The surface this nanobody covers on carbon monoxide dehydrogenase, from Pseudomonadota, spans lysine-rich strands, a glycine-proline turn, a nearby loop and a helical stretch carrying leucines and basic residues. Every structure here is a prediction, and every statement about binding is inferred from those predictions, with nothing measured.

Target sequence: MELQDEIRINAPRERVYAALNDPEILKEAIPGCEEITKTTDTDLEAKVSLKVGPVKAKFNGKVKLDPSQAPERFSLTGEGTGGPAGFAKGGADVELEEDGDATILRYTAKADIGGKLAQLGSRLITGTAKKLAGTFFTRFAAAVEDADAKT

Starting nanobody: EVQLVESGGGLVEAGGSLRLSCVASGLTFSKYTLAWFRQVPGQEREFVSHIELDDGETYYADSVKGRFTISRDNAKNAMYLQMNELKPDDTAVYYCAAFPNTYYSYSYDYWYVFWGQGTQVTVSS

Backbone model:
């Protein structure tokens, strides 16, 4: 499965990058996120409750960031397990471009979905993923823009 | 032994209607989230509709929204799919399914979905 999109965030690139590394903002933005913790500067763990059509599952996710091209680019790799529901493995490449006082965020993400979840069919899984990504970035942008306005 | 048996499929002209039924034995439908899926040979299985256990809310794929209605009758241990305004693209084998209404924990415990054997729906142009 492959997703890509572009989002304009009305905040400086420095703040957008910082927010992508802020567990409090991420917890607010990630749909169904119950817990998120940075275990190191580049490693995160999260617990997320999701619905994929008729399936309800809790996922443990582990994410490793590659910040070698920060703050302009970074990539992440990760895997999530939902017990009997299955697993996901994948990665994303993120680019942040300055646009005056705003930031253009572009991402490309790829994931492999296995286990019982794959039995639901690729259309349901892809549609759910697009919806979750859209919700994440809407909430993320709002959280970043709101924090910027209050400083 | 758990069995889910679909019925009500058949051949119908475009614009027509069919009502699918699914009756269960060995399992109590009122304890499950129920769903309909469909599959065209050589293609992936496609979600059609589900009805939530807890609140009875119904959900539909965009391709069938407004035309299909899912319902359940717990007294008969049955689920139904009313299909109106059928199109040739609705031609498929339709499966009923029962999903446990539990969140799986962080353990790697197995969950099981019960599937029926399917009933053929063919929509002629």
């Amino acid at each position: 499965m492959e997703l890509q999109d572009e989002i304009r965030i009305n905040a400086p690139r420095e703040r957008v990058y910082a927010a992508l590394n802020d567990p409090e903002i991420l917890k607010e933005a990630i749909p169904g996120c119950e817990e998120i913790t940075k275990t190191t500067d580049t490693d995160l763990e999260a617990k997320v409750s999701l619905k994929v059509g008729p399936v309800k599952a809790k996922f443990n996710g582990k994410v490793k960031l590659d910040p070698s091209q920060a703050p302009e680019r970074f990539s992440l790799t990760g895997e999530g397990t939902g017990g009997p529901a299955g697993f996901a493995k994948g990665g994303a490449d993120v680019e942040l471009e300055e646009d005056g006082d705003a930031t253009i965020l572009r991402y490309t993400a790829k994931a492999d979905i296995g286990g019982k979840l794959a039995q639901l069919g690729s259309r349901l899984i892809t549609g759910t993923a697009k919806k979750l990504a859209g919700t994440f970035f809407t909430r993320f942008a709002a959280a970043v823009e709101d924090a910027d306005a209050k400083t | 032994e758990v069995q889910l048996v679909e019925s009500g499929g058949g051949l119908v002209e475009a614009g027509g209607s069919l009502r699918l039924s699914c009756v269960a034995s060995g399992l109590t439908f009122s304890k499950y989230t129920l769903a309909w899926f469909r599959q065209v040979p050589g293609q992936e299985r496609e979600f059609v509709s589900h009805i939530e256990l807890d609140d009875g809310e119904t959900y539909y794929a965009d391709s069938v929204k407004g035309r299909f209605t899912i319902s359940r009758d717990n007294a008969k241990n049955a689920m139904y799919l009313q299909m109106n305004e059928l199109k040739p693209d609705d031609t498929a084998v339709y499966y009923c399914a029962a999903f446990p209404n539990t969140y799986y924990s962080y353990s790697y415990d197995y969950w099981y979905v019960f599937w029926g054997q399917g009933t053929q729906v063919t929509v002629s142009s």

Numbering runs sequentially along each chain and follows no antibody scheme. All substitutions are in the binder, and each round is compared with the current lead, initially the starting nanobody.

At the outset, the target's Pro54 sits among the binder's Thr33, Ala35, Phe37, Phe47, His50 and Phe99. The binder's Glu52 and Asp54 pair with target lysines, Glu46 pairs with the target's Arg123, and CDR3 spreads across the strands.

## Round 1: T33G + Y59R

Thr33 in CDR1 rests against the target's Pro54, while Tyr59 in CDR2 grazes its Lys51. The pair is expected to hurt badly, and the model cannot place the binder reliably. Glycine presumably strips away cover for the proline, and arginine brings positive charge near a lysine. Either could be responsible.

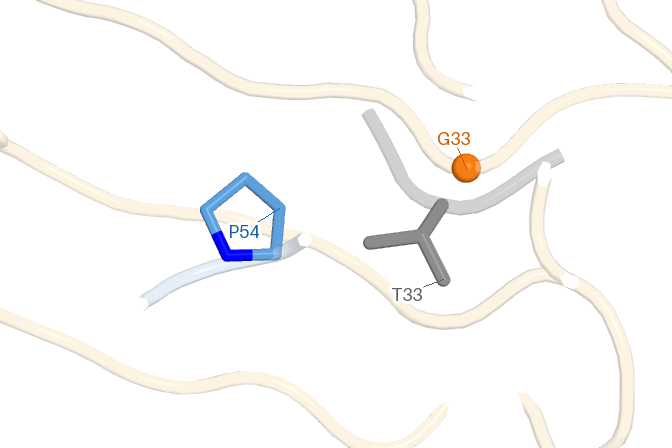
T33G beside the target's Pro54, with the old side chain gray, the new one orange and target residues blue. The close-ups each come from a single predicted structure, whose polar contacts are dashed; the text counts only contacts that most of the models share.

## Round 2: F99D + Y103K + Y108R

All three positions belong to CDR3. Phe99 touches the target's Pro54, Val55 and Leu120, Tyr103 lies over its Ser49, Lys56, Ala57 and Lys58, and Tyr108 has no lasting partner. By the model, this variant is far less likely to bind, and its placement is uncertain. Aspartate probably suits the nonpolar patch poorly, while Lys103 would face like charges.

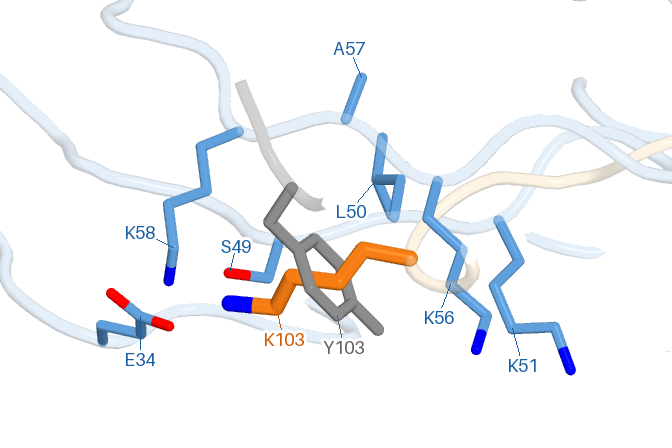
Y103K overlaid on the earlier pose, near the target's Ser49, Lys51, Lys56 and Lys58.

## Round 3: Y108D + W111L

Tyr108 makes no consistent contact, whereas Trp111, also in CDR3, meets the target's Val55, Ala85 and Lys116. The modelled interface deteriorates sharply, leaving no dependable pose. Leucine is smaller than tryptophan but still nonpolar, and the contacts cannot tell us which substitution matters.

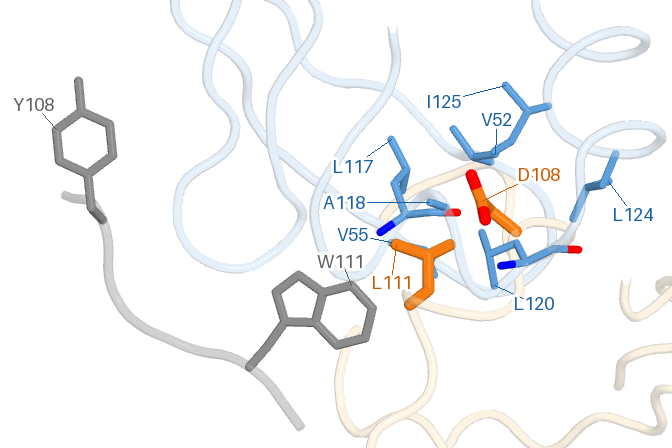
W111L and Y108D overlaid on the earlier pose, with the target's Val55, Leu117 and Leu120.

## Round 4: Y103D + Y108D

Aspartate replaces both Tyr103, which covers the target's strand from Lys56 to Lys58, and the unengaged Tyr108. These substitutions are expected to reduce affinity greatly, and no convincing complex emerges. An acid beside lysines is chemically reasonable, so charge at 103 offers no easy explanation. Tyr108 might support the shape of CDR3, though that is conjecture.

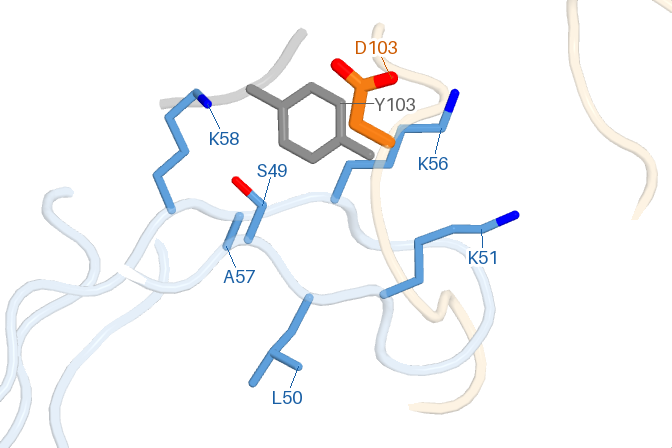
Y103D overlaid on the earlier pose, beside the target's Ser49, Lys56, Ala57 and Lys58.

## Round 5: T102P + Y103E

Thr102 in CDR3 only brushes the target's Lys56, and Tyr103 lies along the same strand. The variant is less likely to bind, by the model, though the drop is milder than in earlier rounds. The pose is again unresolved. Proline restricts the backbone and may distort the loop, an effect we cannot separate from that of glutamate.

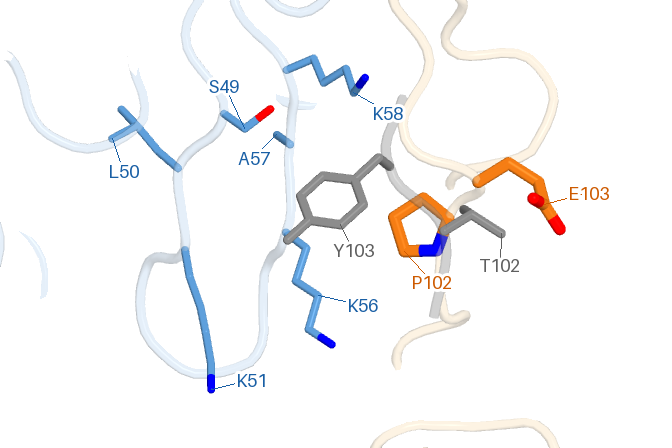
Y103E and T102P near the target's Lys51, Lys56, Ala57 and Lys58.

## Round 6: A35Q + Y110V

Ala35 in CDR1 adjoins the target's Pro54, and Tyr110 in CDR3 skims its Pro84. A steep fall in predicted affinity follows, with no trustworthy placement. Glutamine may be too long and polar for the space beside Pro54, although losing the tyrosine ring could also contribute.

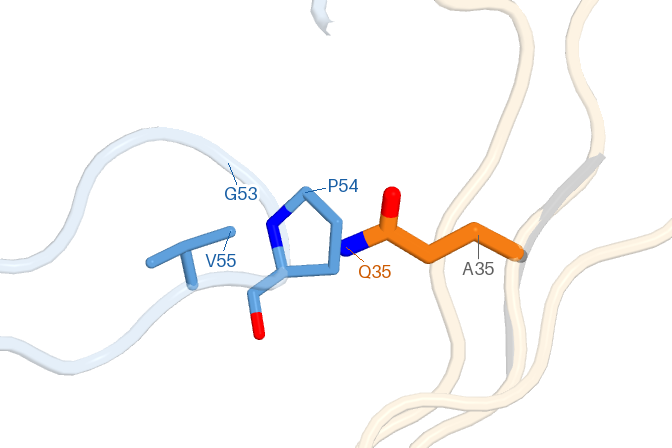
A35Q overlaid on the earlier pose, next to the target's Gly53, Pro54 and Val55.

## Round 7: F99L + Y103Q + Y108I

Phe99 covers the target's Pro54, Val55 and Leu120, Tyr103 covers the strand around its Lys56, and Tyr108 has no regular partner. Together the substitutions are expected to hurt severely, and the model settles on no pose. Removing three aromatic rings may cost both packing and loop structure. The current lead is still the starting nanobody.

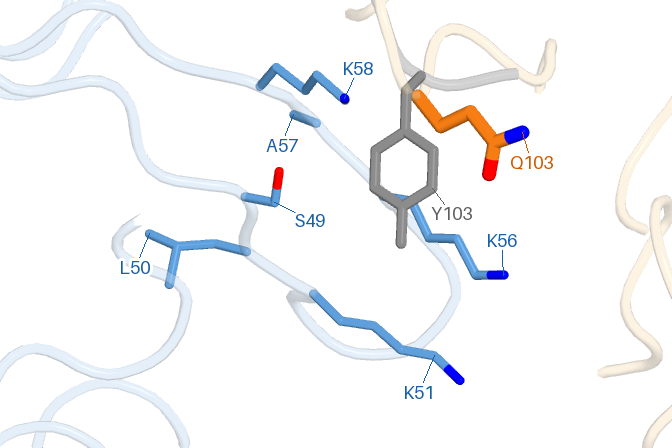
Y103Q beside the target's Ser49, Lys56, Ala57 and Lys58.

## Round 8: P100E + Y104E + D109Q

Within CDR3, Pro100 has no stable target contact, Tyr104 leans on the target's Pro84, and Asp109 just reaches that proline. The modelled interface improves, and all three substitutions enter the current lead.

Gln109 now lies against the target's Ala57, Lys58 and Gly82, hydrogen bonding to the backbone of the latter two. Elsewhere, the binder's His50 bonds to the backbone of Gly53, Tyr59 bonds to Lys51, and Asn101 switches to the backbone of Lys56. Neither new glutamate finds a steady partner. Glutamine's reach and its amide, which can donate hydrogen bonds, offer a plausible explanation, but added negative charge may also suit this basic surface.

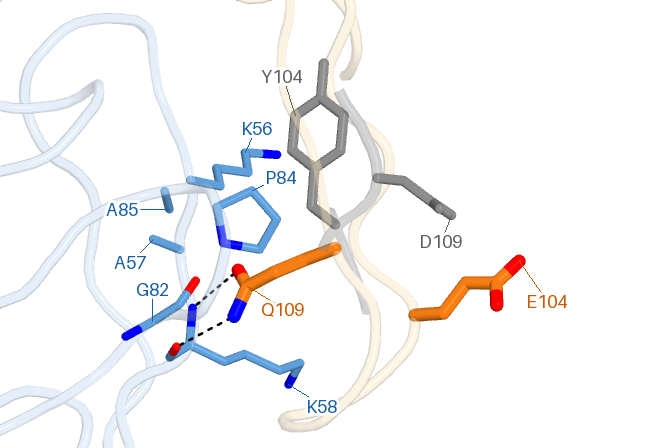
D109Q and Y104E, with the old binder overlaid on the new pose, near the target's Ala57, Lys58, Gly82 and Pro84.

## Round 9: Y103D + W111L

In the current lead, Tyr103 touches the target's Lys56 and Lys58. Trp111 meets its Val55, Ala85, Lys116 and Leu120, and bonds to Lys116 through its own backbone. This combination is expected to enhance affinity and is carried forward.

Asp103 stays against Lys56, and Leu111 keeps Val55, Lys116 and the backbone bond. The binder's Tyr106 gains contact with the target's Glu34 but loses a hydrogen bond to Ser49. Aspartate plausibly complements the lysines, although no salt bridge appears. Both substitutions fared poorly earlier alongside Y108D, which casts suspicion on that change, but the rest of CDR3 also differed then.

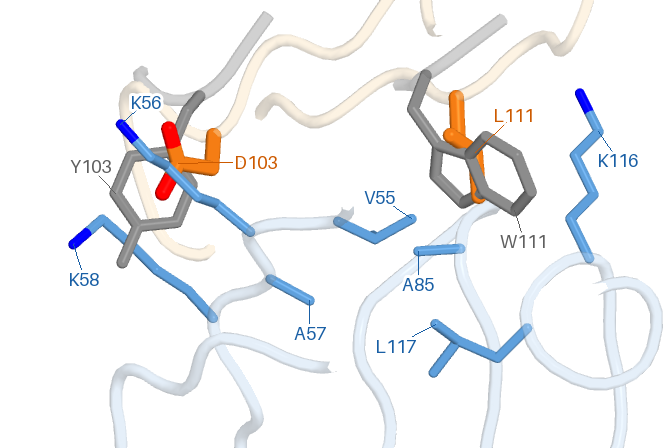
W111L and Y103D with the target's Val55, Lys56, Lys58 and Lys116.

## Round 10: Y59K + D103Y

Tyr59 hydrogen bonds to the target's Lys51, and Asp103 sits against its Lys56. By the model, binding becomes much less likely. Lys59 holds no contact. The restored Tyr103 touches Lys56 and Lys58, while the binder's Tyr106 loses its packing with Glu34 and Val48. Both substitutions make the binder more positive, probably a liability facing these lysines.

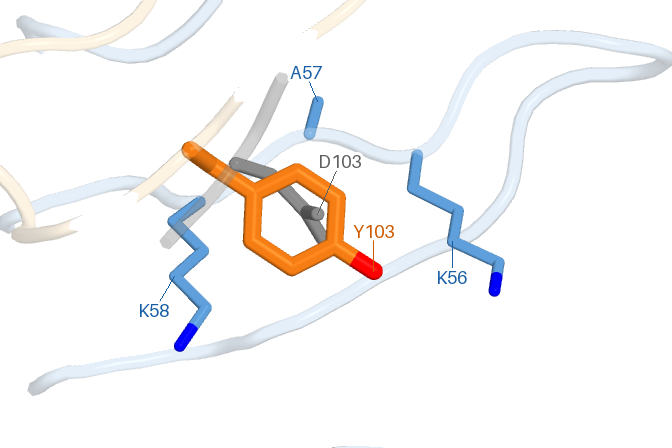
D103Y beside the target's Lys56, Ala57 and Lys58.

## Round 11: Q109H + L111Q

Gln109 bonds to the target backbone at Lys58 and Gly82, and Leu111 contacts the target's Val55 and Lys116. Here the modelled interface deteriorates markedly. His109 merely grazes Pro84, Gln111 disengages, and the binder's Asp103 and Tyr106 lose contacts too. Histidine probably cannot reproduce the amide's bonding geometry, and polar glutamine is a poor partner for valine.

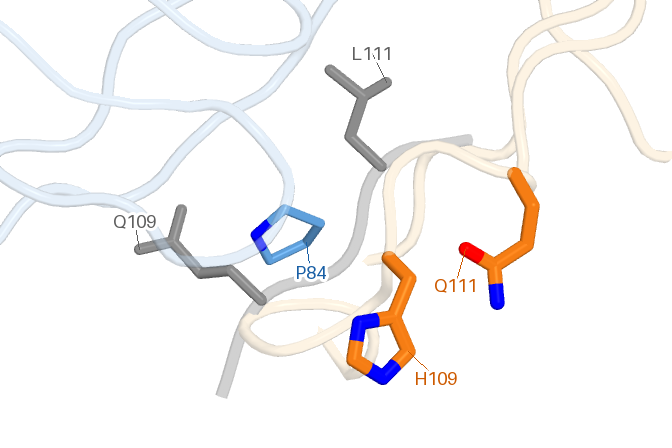
Q109H and L111Q near the target's Pro84, with the old binder overlaid on the new pose.

## Round 12: Y112E + V113I

Late in CDR3, Tyr112 has no persistent partner and Val113 lightly touches the target's Gln119. The pair is expected to help, and both join the current lead. Glu112 forms a salt bridge with the target's Lys116, while Ile113 only brushes Lys116 and Gln119. The binder's Asp103 gains Ala57, and Phe47 loses Pro54. The new charge pair is the likeliest reason, though it was not tested alone.

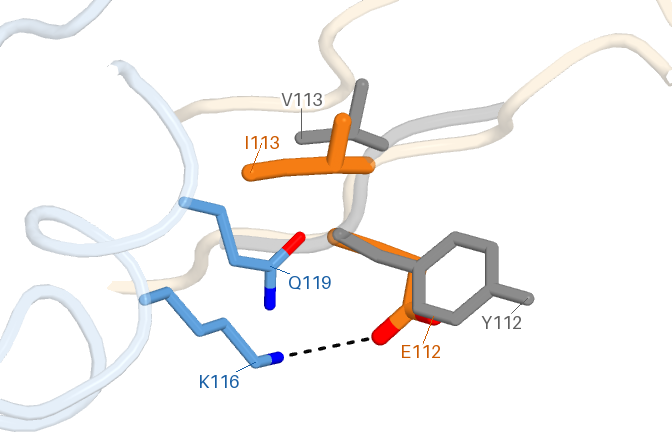
V113I and Y112E beside the target's Lys116 and Gln119.

## Round 13: F99L + Y106S

Phe99 spans the target's Pro54, Val55 and Leu120. Tyr106 in CDR3 lies across its Glu34, Lys47, Val48, Lys58 and Phe59, hydrogen bonding to Glu34 and the Val48 backbone. Replacing both is expected to reduce affinity substantially. Leu99 retains only Pro54, Ser106 loses hold, and Asp103 leaves the target's strand. The smaller side chains apparently cannot bridge what the rings did.

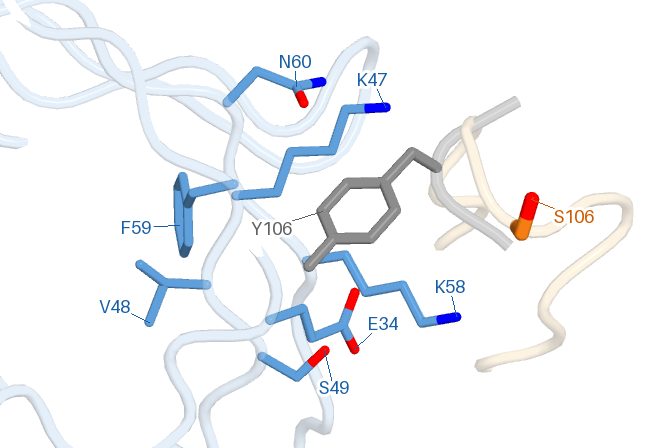
Y106S with the target's Glu34, Lys47, Val48, Lys58 and Phe59.

## Round 14: N101E + Y106I + Y110W

Asn101 in CDR3 bonds to the backbone of the target's Lys56, Tyr106 stretches between its Glu34 and Phe59, and Tyr110 skims its Pro84. The model makes this variant far less likely to bind. Glu101 touches Lys56 without the backbone bond, Ile106 has no stable contact, and Trp110 remains peripheral. Hydrophobicity alone seems insufficient at 106, although the bond lost at 101 may matter too.

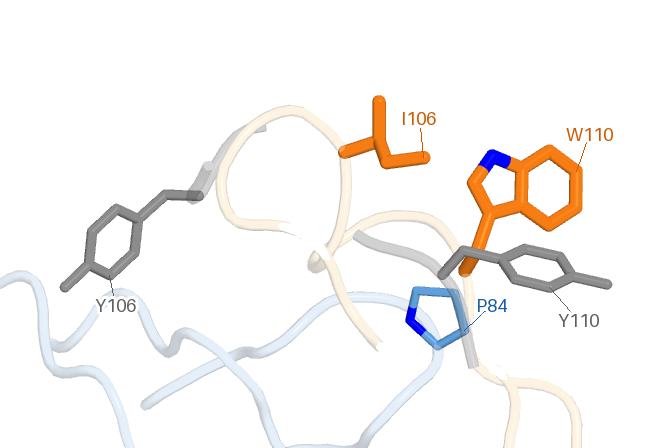
Y106I and Y110W near the target's Pro84, with the old binder overlaid on the new pose.

## Round 15: Y106S + I113Y

Tyr106 has its broad footing on the target's strands, while Ile113 sits at the fringe of its Lys116 and Gln119. The predicted effect is to hurt binding considerably. Tyr113 gains packing against Val55 and Lys116, but Ser106 only grazes Lys58, and Asp103 again loses Lys56 and Ala57. That same loss accompanies every replacement of Tyr106, suggesting that the tyrosine holds this part of CDR3 in place.

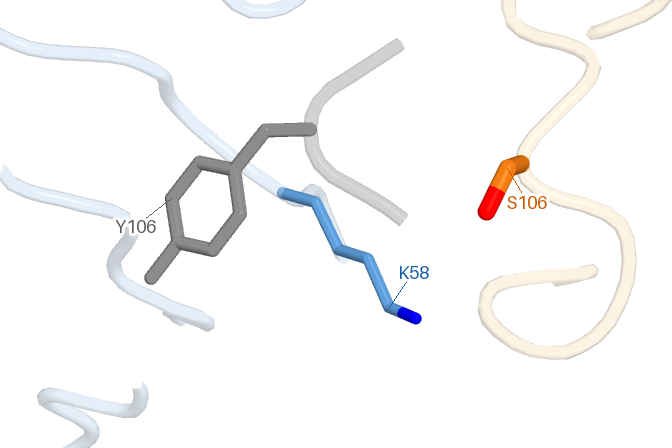
Y106S near the target's Lys58, with the old binder overlaid on the new pose.

## What this target wants

The best design comes from round 12 and carries P100E + Y103D + Y104E + D109Q + W111L + Y112E + V113I. Its interface is confidently modelled, and it is predicted to bind far better than the starting nanobody.

Final nanobody: EVQLVESGGGLVEAGGSLRLSCVASGLTFSKYTLAWFRQVPGQEREFVSHIELDDGETYYADSVKGRFTISRDNAKNAMYLQMNELKPDDTAVYYCAAFENTDESYSYQYLEIFWGQGTQVTVSS

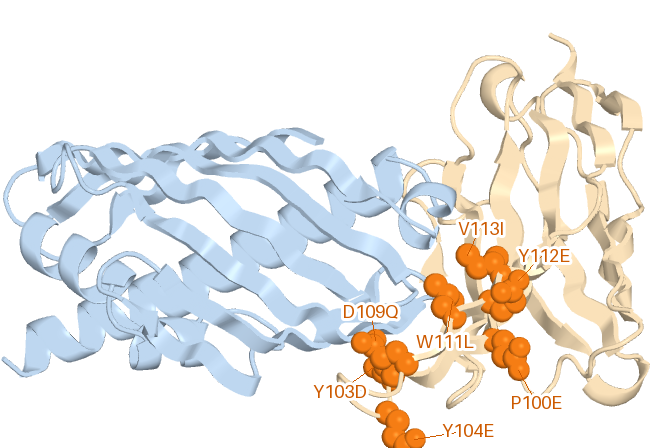
The final complex, with the target pale blue, the binder pale orange and side chains that differ from the start as orange spheres.

The predictions favor close cover for the target's Pro54, Val55, Leu120 and Leu124, supplied by the binder's Thr33, Phe37, Phe47, His50, Phe99 and Leu111. On the strands, they favor tyrosine at binder position 106 and amides at 101 and 109 that bond to the target's backbone. They also favor acids facing basic residues: the binder's Glu46 with Arg123, Glu52 with Lys51, Asp54 with Lys56, Glu112 with Lys116 and, in the final loop, Asp103 beside Lys56 and Lys58.

The predictions disfavor positive charge at binder positions 59 and 103, polar side chains at 35, 99 and 111, and loss of the rings at 99 and 106. Tyr108 also seems worth keeping despite its lack of steady contact. Because every round combined substitutions, each preference remains an inference.